# Mutating a nanobody against a mussel C-type lectin

The target was a C-type lectin domain-containing protein from the mussel Mytilus. The site was a helix and the loop following it, along with a few neighbouring residues.

Target sequence: MKYLILLPILCASCLPSEQLKRFVGSSDAGKTDPMLWMIINQLQASQTKITNLEHKVETKMSKLGEKLEAKISDLRDKDDKLNKKITDMEKKQMDNLGKQLSNFETKMRENSGKITDLKTDINLIKKYMKKNCNTGWKRFNNHCYMFRYDRLTWHQAKHECENNKAYLVKIETSAENRWISNEINFRARSSHGQIWIGLNDLVREGHFTWVGDNSSVGFSNWLSGEPNNHNGGEDCGAIQTNGRSTWNDNSCSHKTGYICEKHW

Starting nanobody: EVQLVESGGGLVQTGDSLRLSCAASGSISSDDIMAWFRQAPGKQRELVARVTDPDDIYYADFAKVRFTISRDTAKQTVYLQMSSLRPEDTAVYYCAVDQSDKEYWGQGTQVTVSS

The two are predicted to dock like this:
Amino acid sequence: MKYLILLPILCASCLPSEQLKRFVGSSDAGKTDPMLWMIINQLQASQTKITNLEHKVETKMSKLGEKLEAKISDLRDKDDKLNKKITDMEKKQMDNLGKQLSNFETKMRENSGKITDLKTDINLIKKYMKKNCNTGWKRFNNHCYMFRYDRLTWHQAKHECENNKAYLVKIETSAENRWISNEINFRARSSHGQIWIGLNDLVREGHFTWVGDNSSVGFSNWLSGEPNNHNGGEDCGAIQTNGRSTWNDNSCSHKTGYICEKHW
Amino acid sequence: EVQLVESGGGLVQTGDSLRLSCAASGSISSDDIMAWFRQAPGKQRELVARVTDPDDIYYADFAKVRFTISRDTAKQTVYLQMSSLRPEDTAVYYCAVDQSDKEYWGQGTQVTVSS
């Protein structure tokens, strides 16, 4: 508590020189120690220097603050300009890509139309140059054959052949079997294992006939041990894709590819 | 529009090996079927081998042991490595591609195996 009373005396720069003179002494100037007066004057000079330095530091700090704020403002302006340039560039790129995509889509539509026209022309030329088989049918001797790899039951495949004024293929010769074998082994994927032909025993169990004309099997190419009539169900004939193109019987409900035949 | 160019045919001796190559021009998908056929004089053209991918390869019985088909999808090229060649292998060998139900054929390369 006593140190708080002395603080004004120690802070000589906080008091006017006249107030400090009153504290040191009365109007009896002859009683003032010359040494004490010299010390007081030096303390005042030092306090003045400290006050001046404090002002200089405060002024320099204020000017530095102003410079920093100006630099920050300039950087914000540059950042805003840069962001605008980026946004404008992105819009320009999006617009250019949009135009390029539209042009590509137009060219694709034009080319698709040209491809369709060319396919039509090619089919007409094939019909003119090839005798008597429609587009999508292959000729062997006096017949036309359609090879299909969409997966149907035997009955569905029969129906599809009939919708094309054809029947599930009747294989009458070893040459025909070899020709068919070459076609299905070239085109069938390994997943097709077997391809439906016109063989069935639907009229009389265990007696296979050709669906197109109900004729008995003359030429045959059954796999060894076939037909086996496994489980006694309805059995339909298929040609295998993965070898000698031997024939196997299978449940008529299996879904696989098929071969249609017609005279032409 | 695929064009096929076979190469590597020629005259060789019984027991020799030969590698046929077929380069395709135009776009070939990895789903397209590439194949080798052969036709000897007076005989029906027959499939030798076909490939779509490494897991979907077929060989005719006469080719299973002695021939290897392979495909370089990046080069759009199919190869037929033939080993232990015999006079009965003498034929014109054709490259074929099936692309969406459209067949493309090369002009063929002659392979002649002398005894």

Numbering ran sequentially along each chain, not by an antibody scheme, so residues above 115 belonged to the target. All mutations were in the nanobody, which began with framework and CDR residues gathered around target Phe186 and an acidic CDR3 facing target Arg187 and Lys138.

Structures and binding effects were computed, with a model scoring each interface, and nothing was measured.

## Ile33 to Glu

Changing Ile33 to Glu in CDR1 came out far behind the start in the prediction. Isoleucine had rested against target Phe186 and Arg187, whereas the mutant could not be placed reliably. A charge probably suited that aromatic surface poorly.

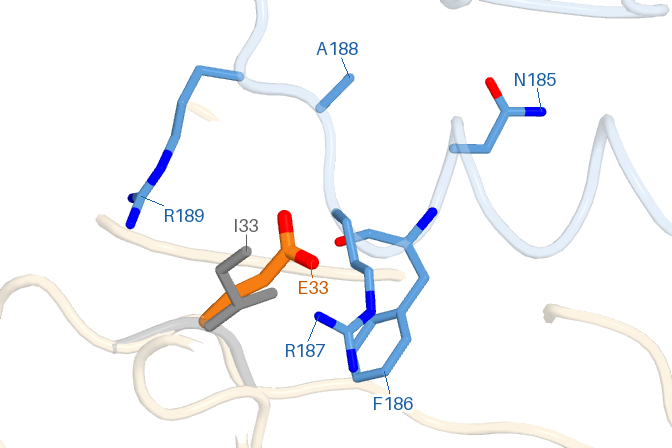
Ile33 to Glu near target Phe186 and Arg187, with the old side chain gray, the new one orange and target residues blue. Only one of the repeated predictions is pictured each time, with dashes for its possible hydrogen bonds; the text goes by what most predictions agree on, which may be fewer bonds.

## Ile33 to Tyr

Mutating Ile33 to Tyr was also far inferior by the score. No dependable pose emerged to show what replaced isoleucine's packing, so the effects of the ring and its hydroxyl could not be separated.

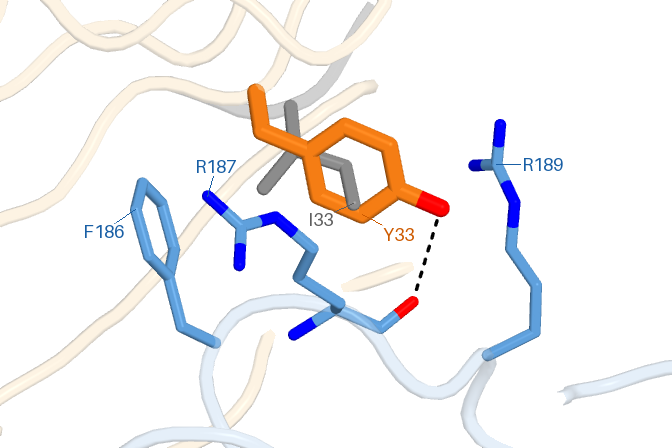
Ile33 to Tyr beside target Phe186, Arg187 and Arg189.

## Asp98 to Glu and Glu103 to Phe

Pairing Asp98 to Glu with Glu103 to Phe in CDR3 fell far behind in the prediction. Both original acids had formed salt bridges with target Arg187, and Glu103 also reached Lys138. The new arrangement was uncertain, but phenylalanine could supply neither bridge.

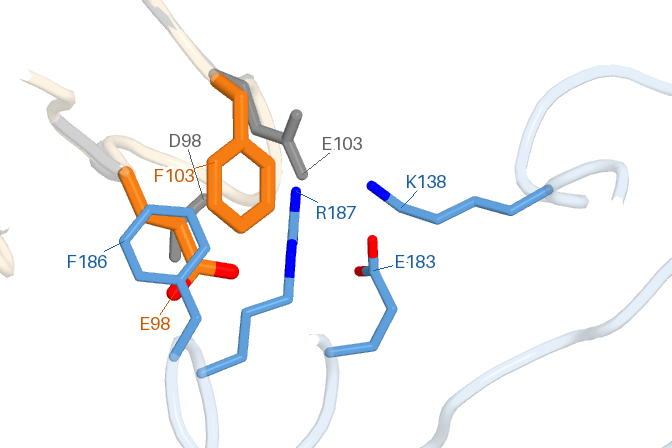
Asp98 to Glu and Glu103 to Phe near target Lys138 and Arg187.

## Asp101 to Trp and Glu103 to Trp

The design with Asp101 to Trp and Glu103 to Trp was much inferior by the score, with no trustworthy pose. Two bulky, neutral rings replaced acids that had paired with target Arg187, plausibly costing both fit and charge complementarity.

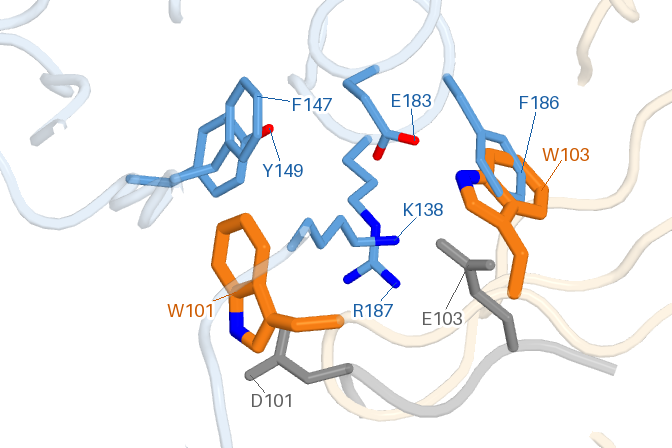
Asp101 to Trp and Glu103 to Trp near target Lys138, Phe186 and Arg187.

## Asp53 to Ser and Glu103 to Asp

Asp53 to Ser with Glu103 to Asp came out ahead in the prediction and became the current lead. Position 53, in CDR2, made no steady contact either way. Asp103 kept the bridges to target Lys138 and Arg187 but no longer sat near Glu183 or against Phe186, so the shorter acid may have eased repulsion. Framework Gln44 gained hydrogen bonds to target Ala175 and Arg178, while Asp101 lost its bridge. Neither mutation was tested alone.

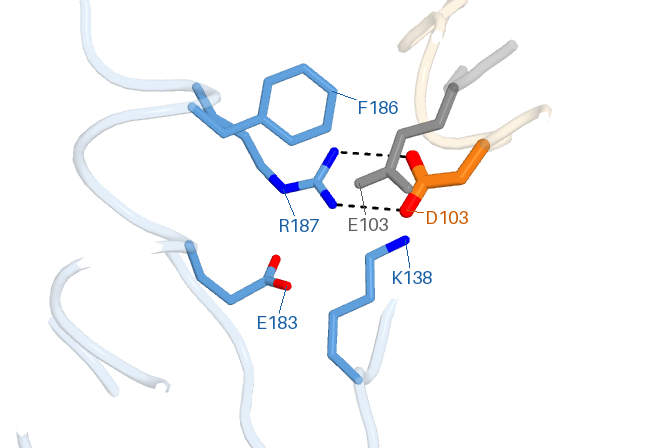
Glu103 to Asp among target Lys138, Glu183, Phe186 and Arg187.

## Asp98 to Gly

Replacing Asp98 with Gly proved superior by the score and was carried forward. Aspartate had lain against target Phe186 and bridged to Arg187, while glycine hardly reached either. The backbone of nanobody Lys102, however, gained a hydrogen bond to Arg187. Extra room or flexibility in CDR3 perhaps outweighed the lost bridge.

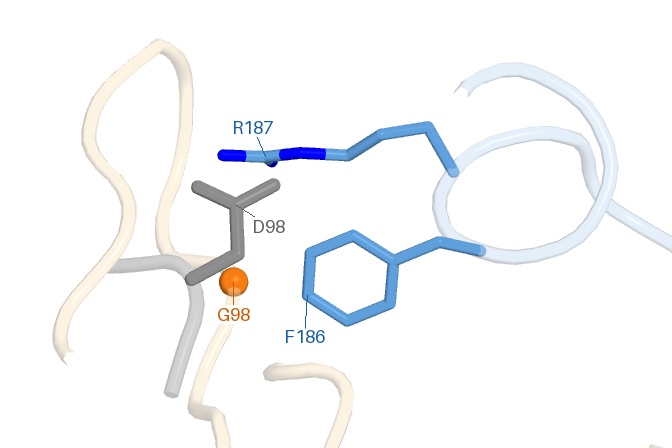
Asp98 to Gly beside target Phe186 and Arg187.

## Arg50 to Gly and Asp56 to Glu

In CDR2, Arg50 to Gly plus Asp56 to Glu finished far behind the current lead in the prediction, without a credible pose. Arg50 had packed against target Phe186 and hydrogen-bonded to the backbone of Asn185 and Ala188, and Asp56 had bonded to Ser190. Losing arginine's reach was a likely cause, though not an isolated one.

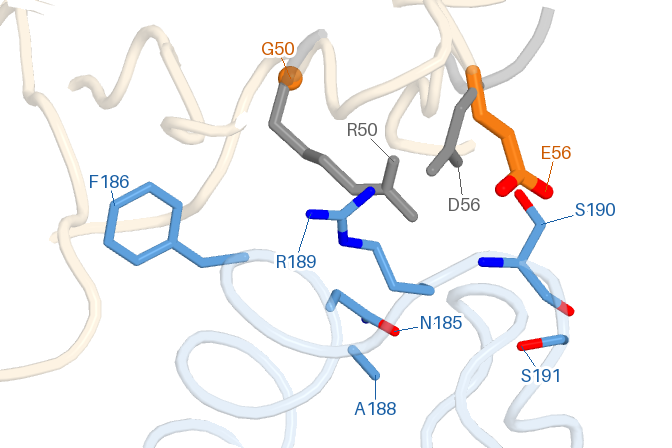
Arg50 to Gly and Asp56 to Glu along target Asn185 through Ser191.

## Gly98 to Leu and Asp101 to Gln

By the score, Gly98 to Leu with Asp101 to Gln was greatly inferior. The original residues had only grazed target Arg187, and the mutant's placement was unresolved. Leucine may have crowded the loop, and glutamine removed a charge near the arginine.

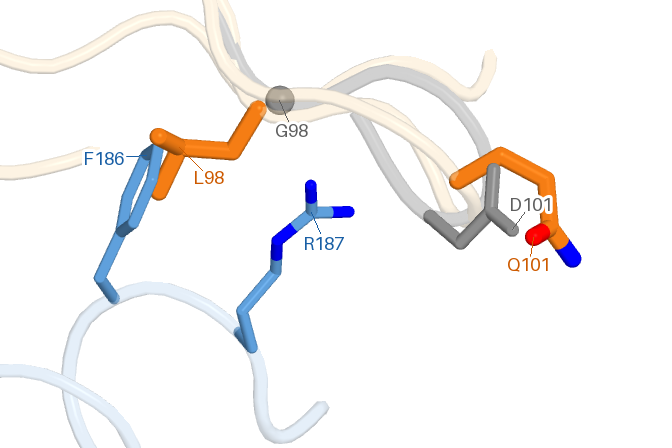
Gly98 to Leu and Asp101 to Gln near target Phe186 and Arg187.

## Thr52 to Ala

The CDR2 mutation Thr52 to Ala moved ahead in the prediction, giving a new current lead. Threonine had scarcely met target Arg189, but alanine packed against it and made a backbone hydrogen bond. Asp56 also settled against target Ser190, although Lys102 lost its bond to Arg187. The smaller side chain apparently let the loop approach more closely.

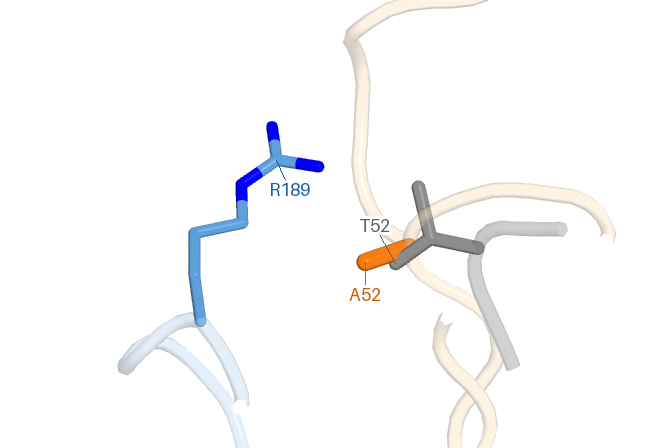
Thr52 to Ala beside target Arg189.

## Tyr58 to Phe and Asp103 to Glu

Combining Tyr58 to Phe in CDR2 with Asp103 to Glu was far inferior by the score, and the pose shifted. Tyrosine had contacted target Asn185, Asn242 and Gly243, but phenylalanine retained only Asn242. Position 103 lost both salt bridges and, like the lead's aspartate in this model, lay near target Glu183. Glutamate had made those bridges in the starting design, so its length alone did not explain the loss.

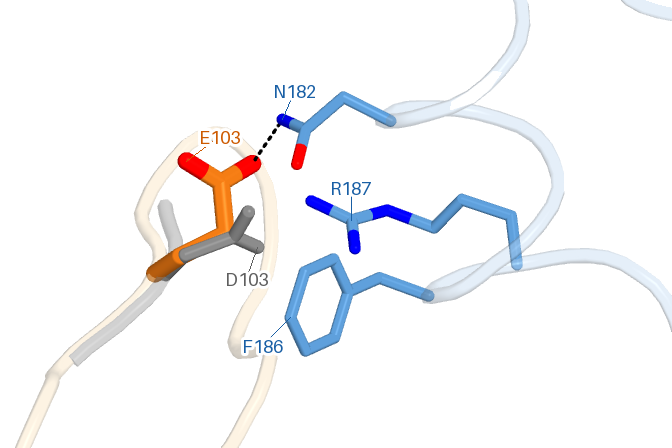
Asp103 to Glu near target Asn182, Phe186 and Arg187, with the old binder laid onto the new pose.

## Tyr58 to Arg and Gly98 to Gln

Tyr58 to Arg together with Gly98 to Gln came out behind in the prediction. Arginine traded tyrosine's packing on target Asn242 and Gly243 for hydrogen bonds to Asn185, Ala188, Arg189 and Thr241, and Gln98 packed against Phe186 and Arg187. Yet nanobody Leu47 and Arg50 came off Phe186, Ala52 lost its bond, and Lys64 neared the like-charged target Arg244. The new contacts seemingly did not repay those costs.

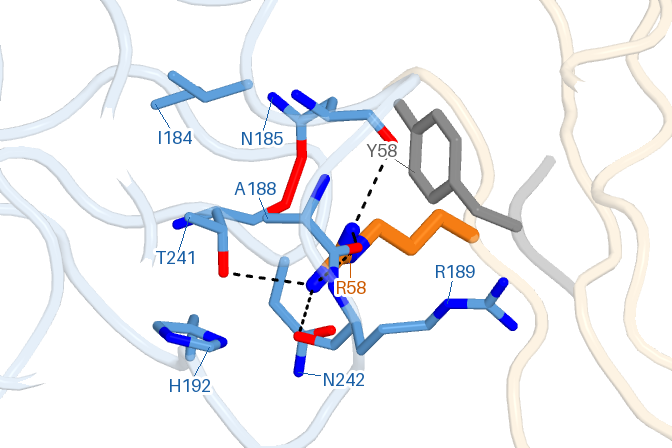
Tyr58 to Arg among target Asn185, Ala188, Arg189 and Thr241.

## Val97 to Pro and Gln99 to Lys

The prediction put Val97 to Pro with Gln99 to Lys far behind, leaving the pose in doubt. These CDR3 residues had only brushed target Phe186 and Arg187, respectively. Proline may have distorted the backbone, or lysine may have repelled the arginine.

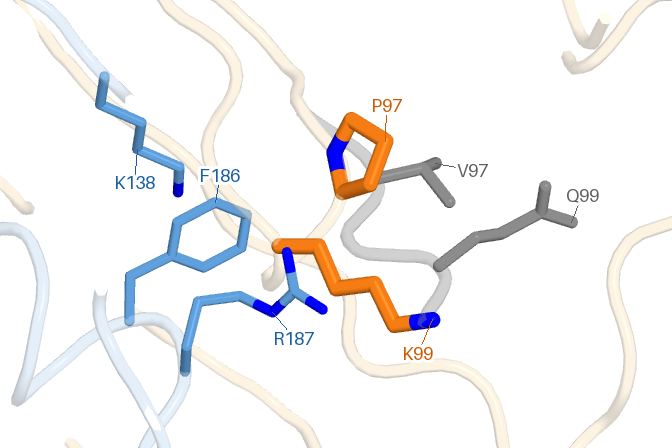
Val97 to Pro and Gln99 to Lys near target Lys138, Phe186 and Arg187.

## Ile33 to Phe and Asp56 to Pro

Ile33 to Phe with Asp56 to Pro was superior by the score and took over as the current lead. Phenylalanine kept isoleucine's contacts with target Phe186, Arg187 and Arg189, while proline gave up aspartate's bonds to Ser190. Ala52 lost its packing on Arg189, but nanobody Ser53 gained a backbone bond to that arginine and Asp55 a salt bridge. A broader nonpolar face, a reshaped CDR2 or both could have been responsible.

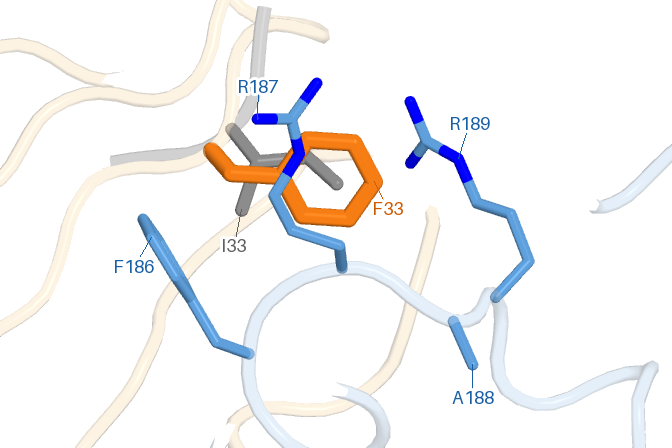
Ile33 to Phe beside target Phe186 through Arg189.

## Ala35 to Pro and Ser53 to Trp

Introducing Ala35 to Pro in CDR1 and Ser53 to Trp left the design far behind in the prediction. Proline still touched target Phe186, but tryptophan lost serine's backbone bond to Arg189. Despite some new contacts, framework Gln44 and Leu47 lost their bonds to target Ala175 and Asn182, suggesting a disturbance across the interface.

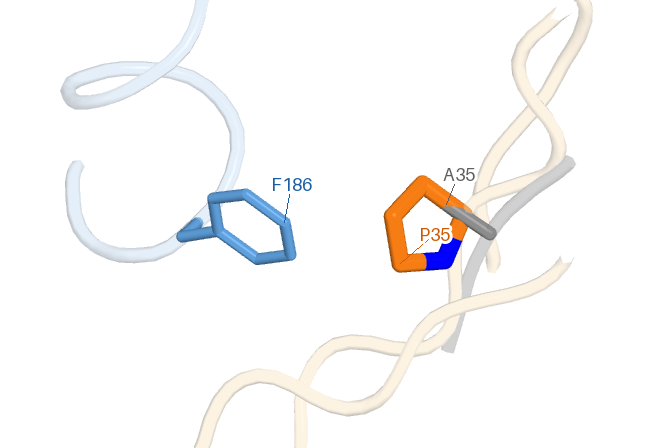
Ala35 to Pro beside target Phe186, with the old binder laid onto the new pose.

## Phe33 to Tyr and Gln99 to Asp

Phe33 to Tyr alongside Gln99 to Asp was much inferior by the score. Tyrosine kept the ring's packing and added hydrogen bonds to target Arg187 and Arg189, and position 99 gained a backbone bond to Arg187. Nanobody Tyr58 lost its bond to target Asn185, and Ala96 left Phe186. These contacts did not explain so large a drop, although tyrosine at 33 had fared badly before.

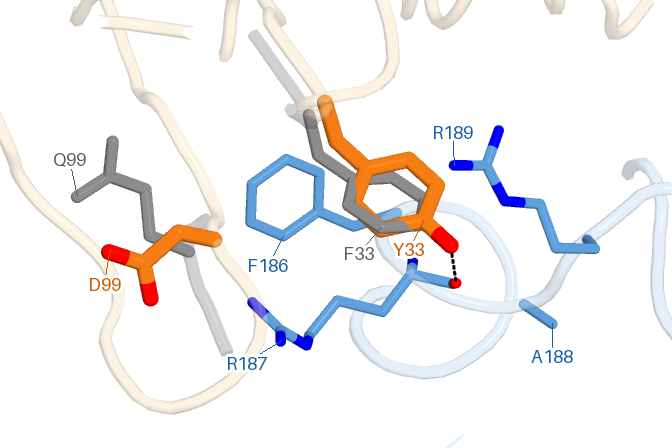
Phe33 to Tyr and Gln99 to Asp beside target Phe186 through Arg189.

## The resulting nanobody

The best design carried Ile33 to Phe, Thr52 to Ala, Asp53 to Ser, Asp56 to Pro, Asp98 to Gly and Glu103 to Asp. It came out far ahead of the start in the prediction, with a confidently modelled interface.

Final sequence: EVQLVESGGGLVQTGDSLRLSCAASGSISSDDFMAWFRQAPGKQRELVARVASPDPIYYADFAKVRFTISRDTAKQTVYLQMSSLRPEDTAVYYCAVGQSDKDYWGQGTQVTVSS

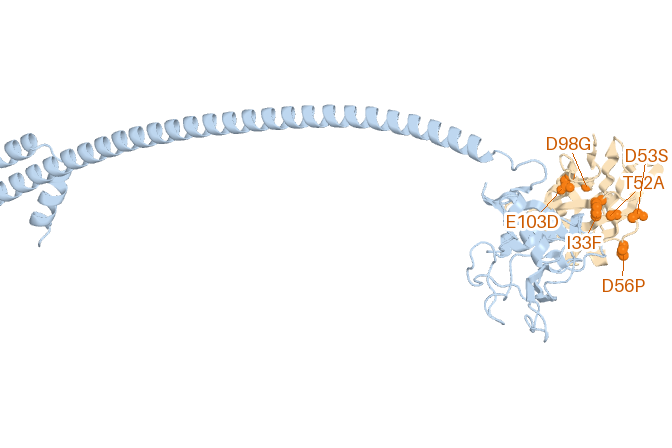
The final complex, with the target pale blue, the nanobody pale orange and side chains that differ from the start as orange spheres.

## What the predictions favored

The predictions favored a largely nonpolar cradle for target Phe186, built from nanobody Phe33, Ala35, Phe37, Leu47 and Ala96. Arg50 completed it while bonding to the target backbone, Tyr58 lay across target Asn185, Asn242 and Gly243, and framework residues 44, 45 and 47 held the helix.

The target's basic residues were best met by well-placed short acids, Asp103 for Lys138 and Arg187 and Asp55 for Arg189. Small residues at 52 and 53 offered backbone bonds to Arg189, and glycine was preferred at 98.

The predictions argued against glutamate or tyrosine at 33. Less directly, since these mutations came in pairs, they disfavored aromatics at 103, bulk at 53 or 98, proline at 35 or 97, and replacing Arg50 or Tyr58. Extra hydrogen bonds were no guarantee of better predicted binding, particularly when packing around target Phe186 was lost.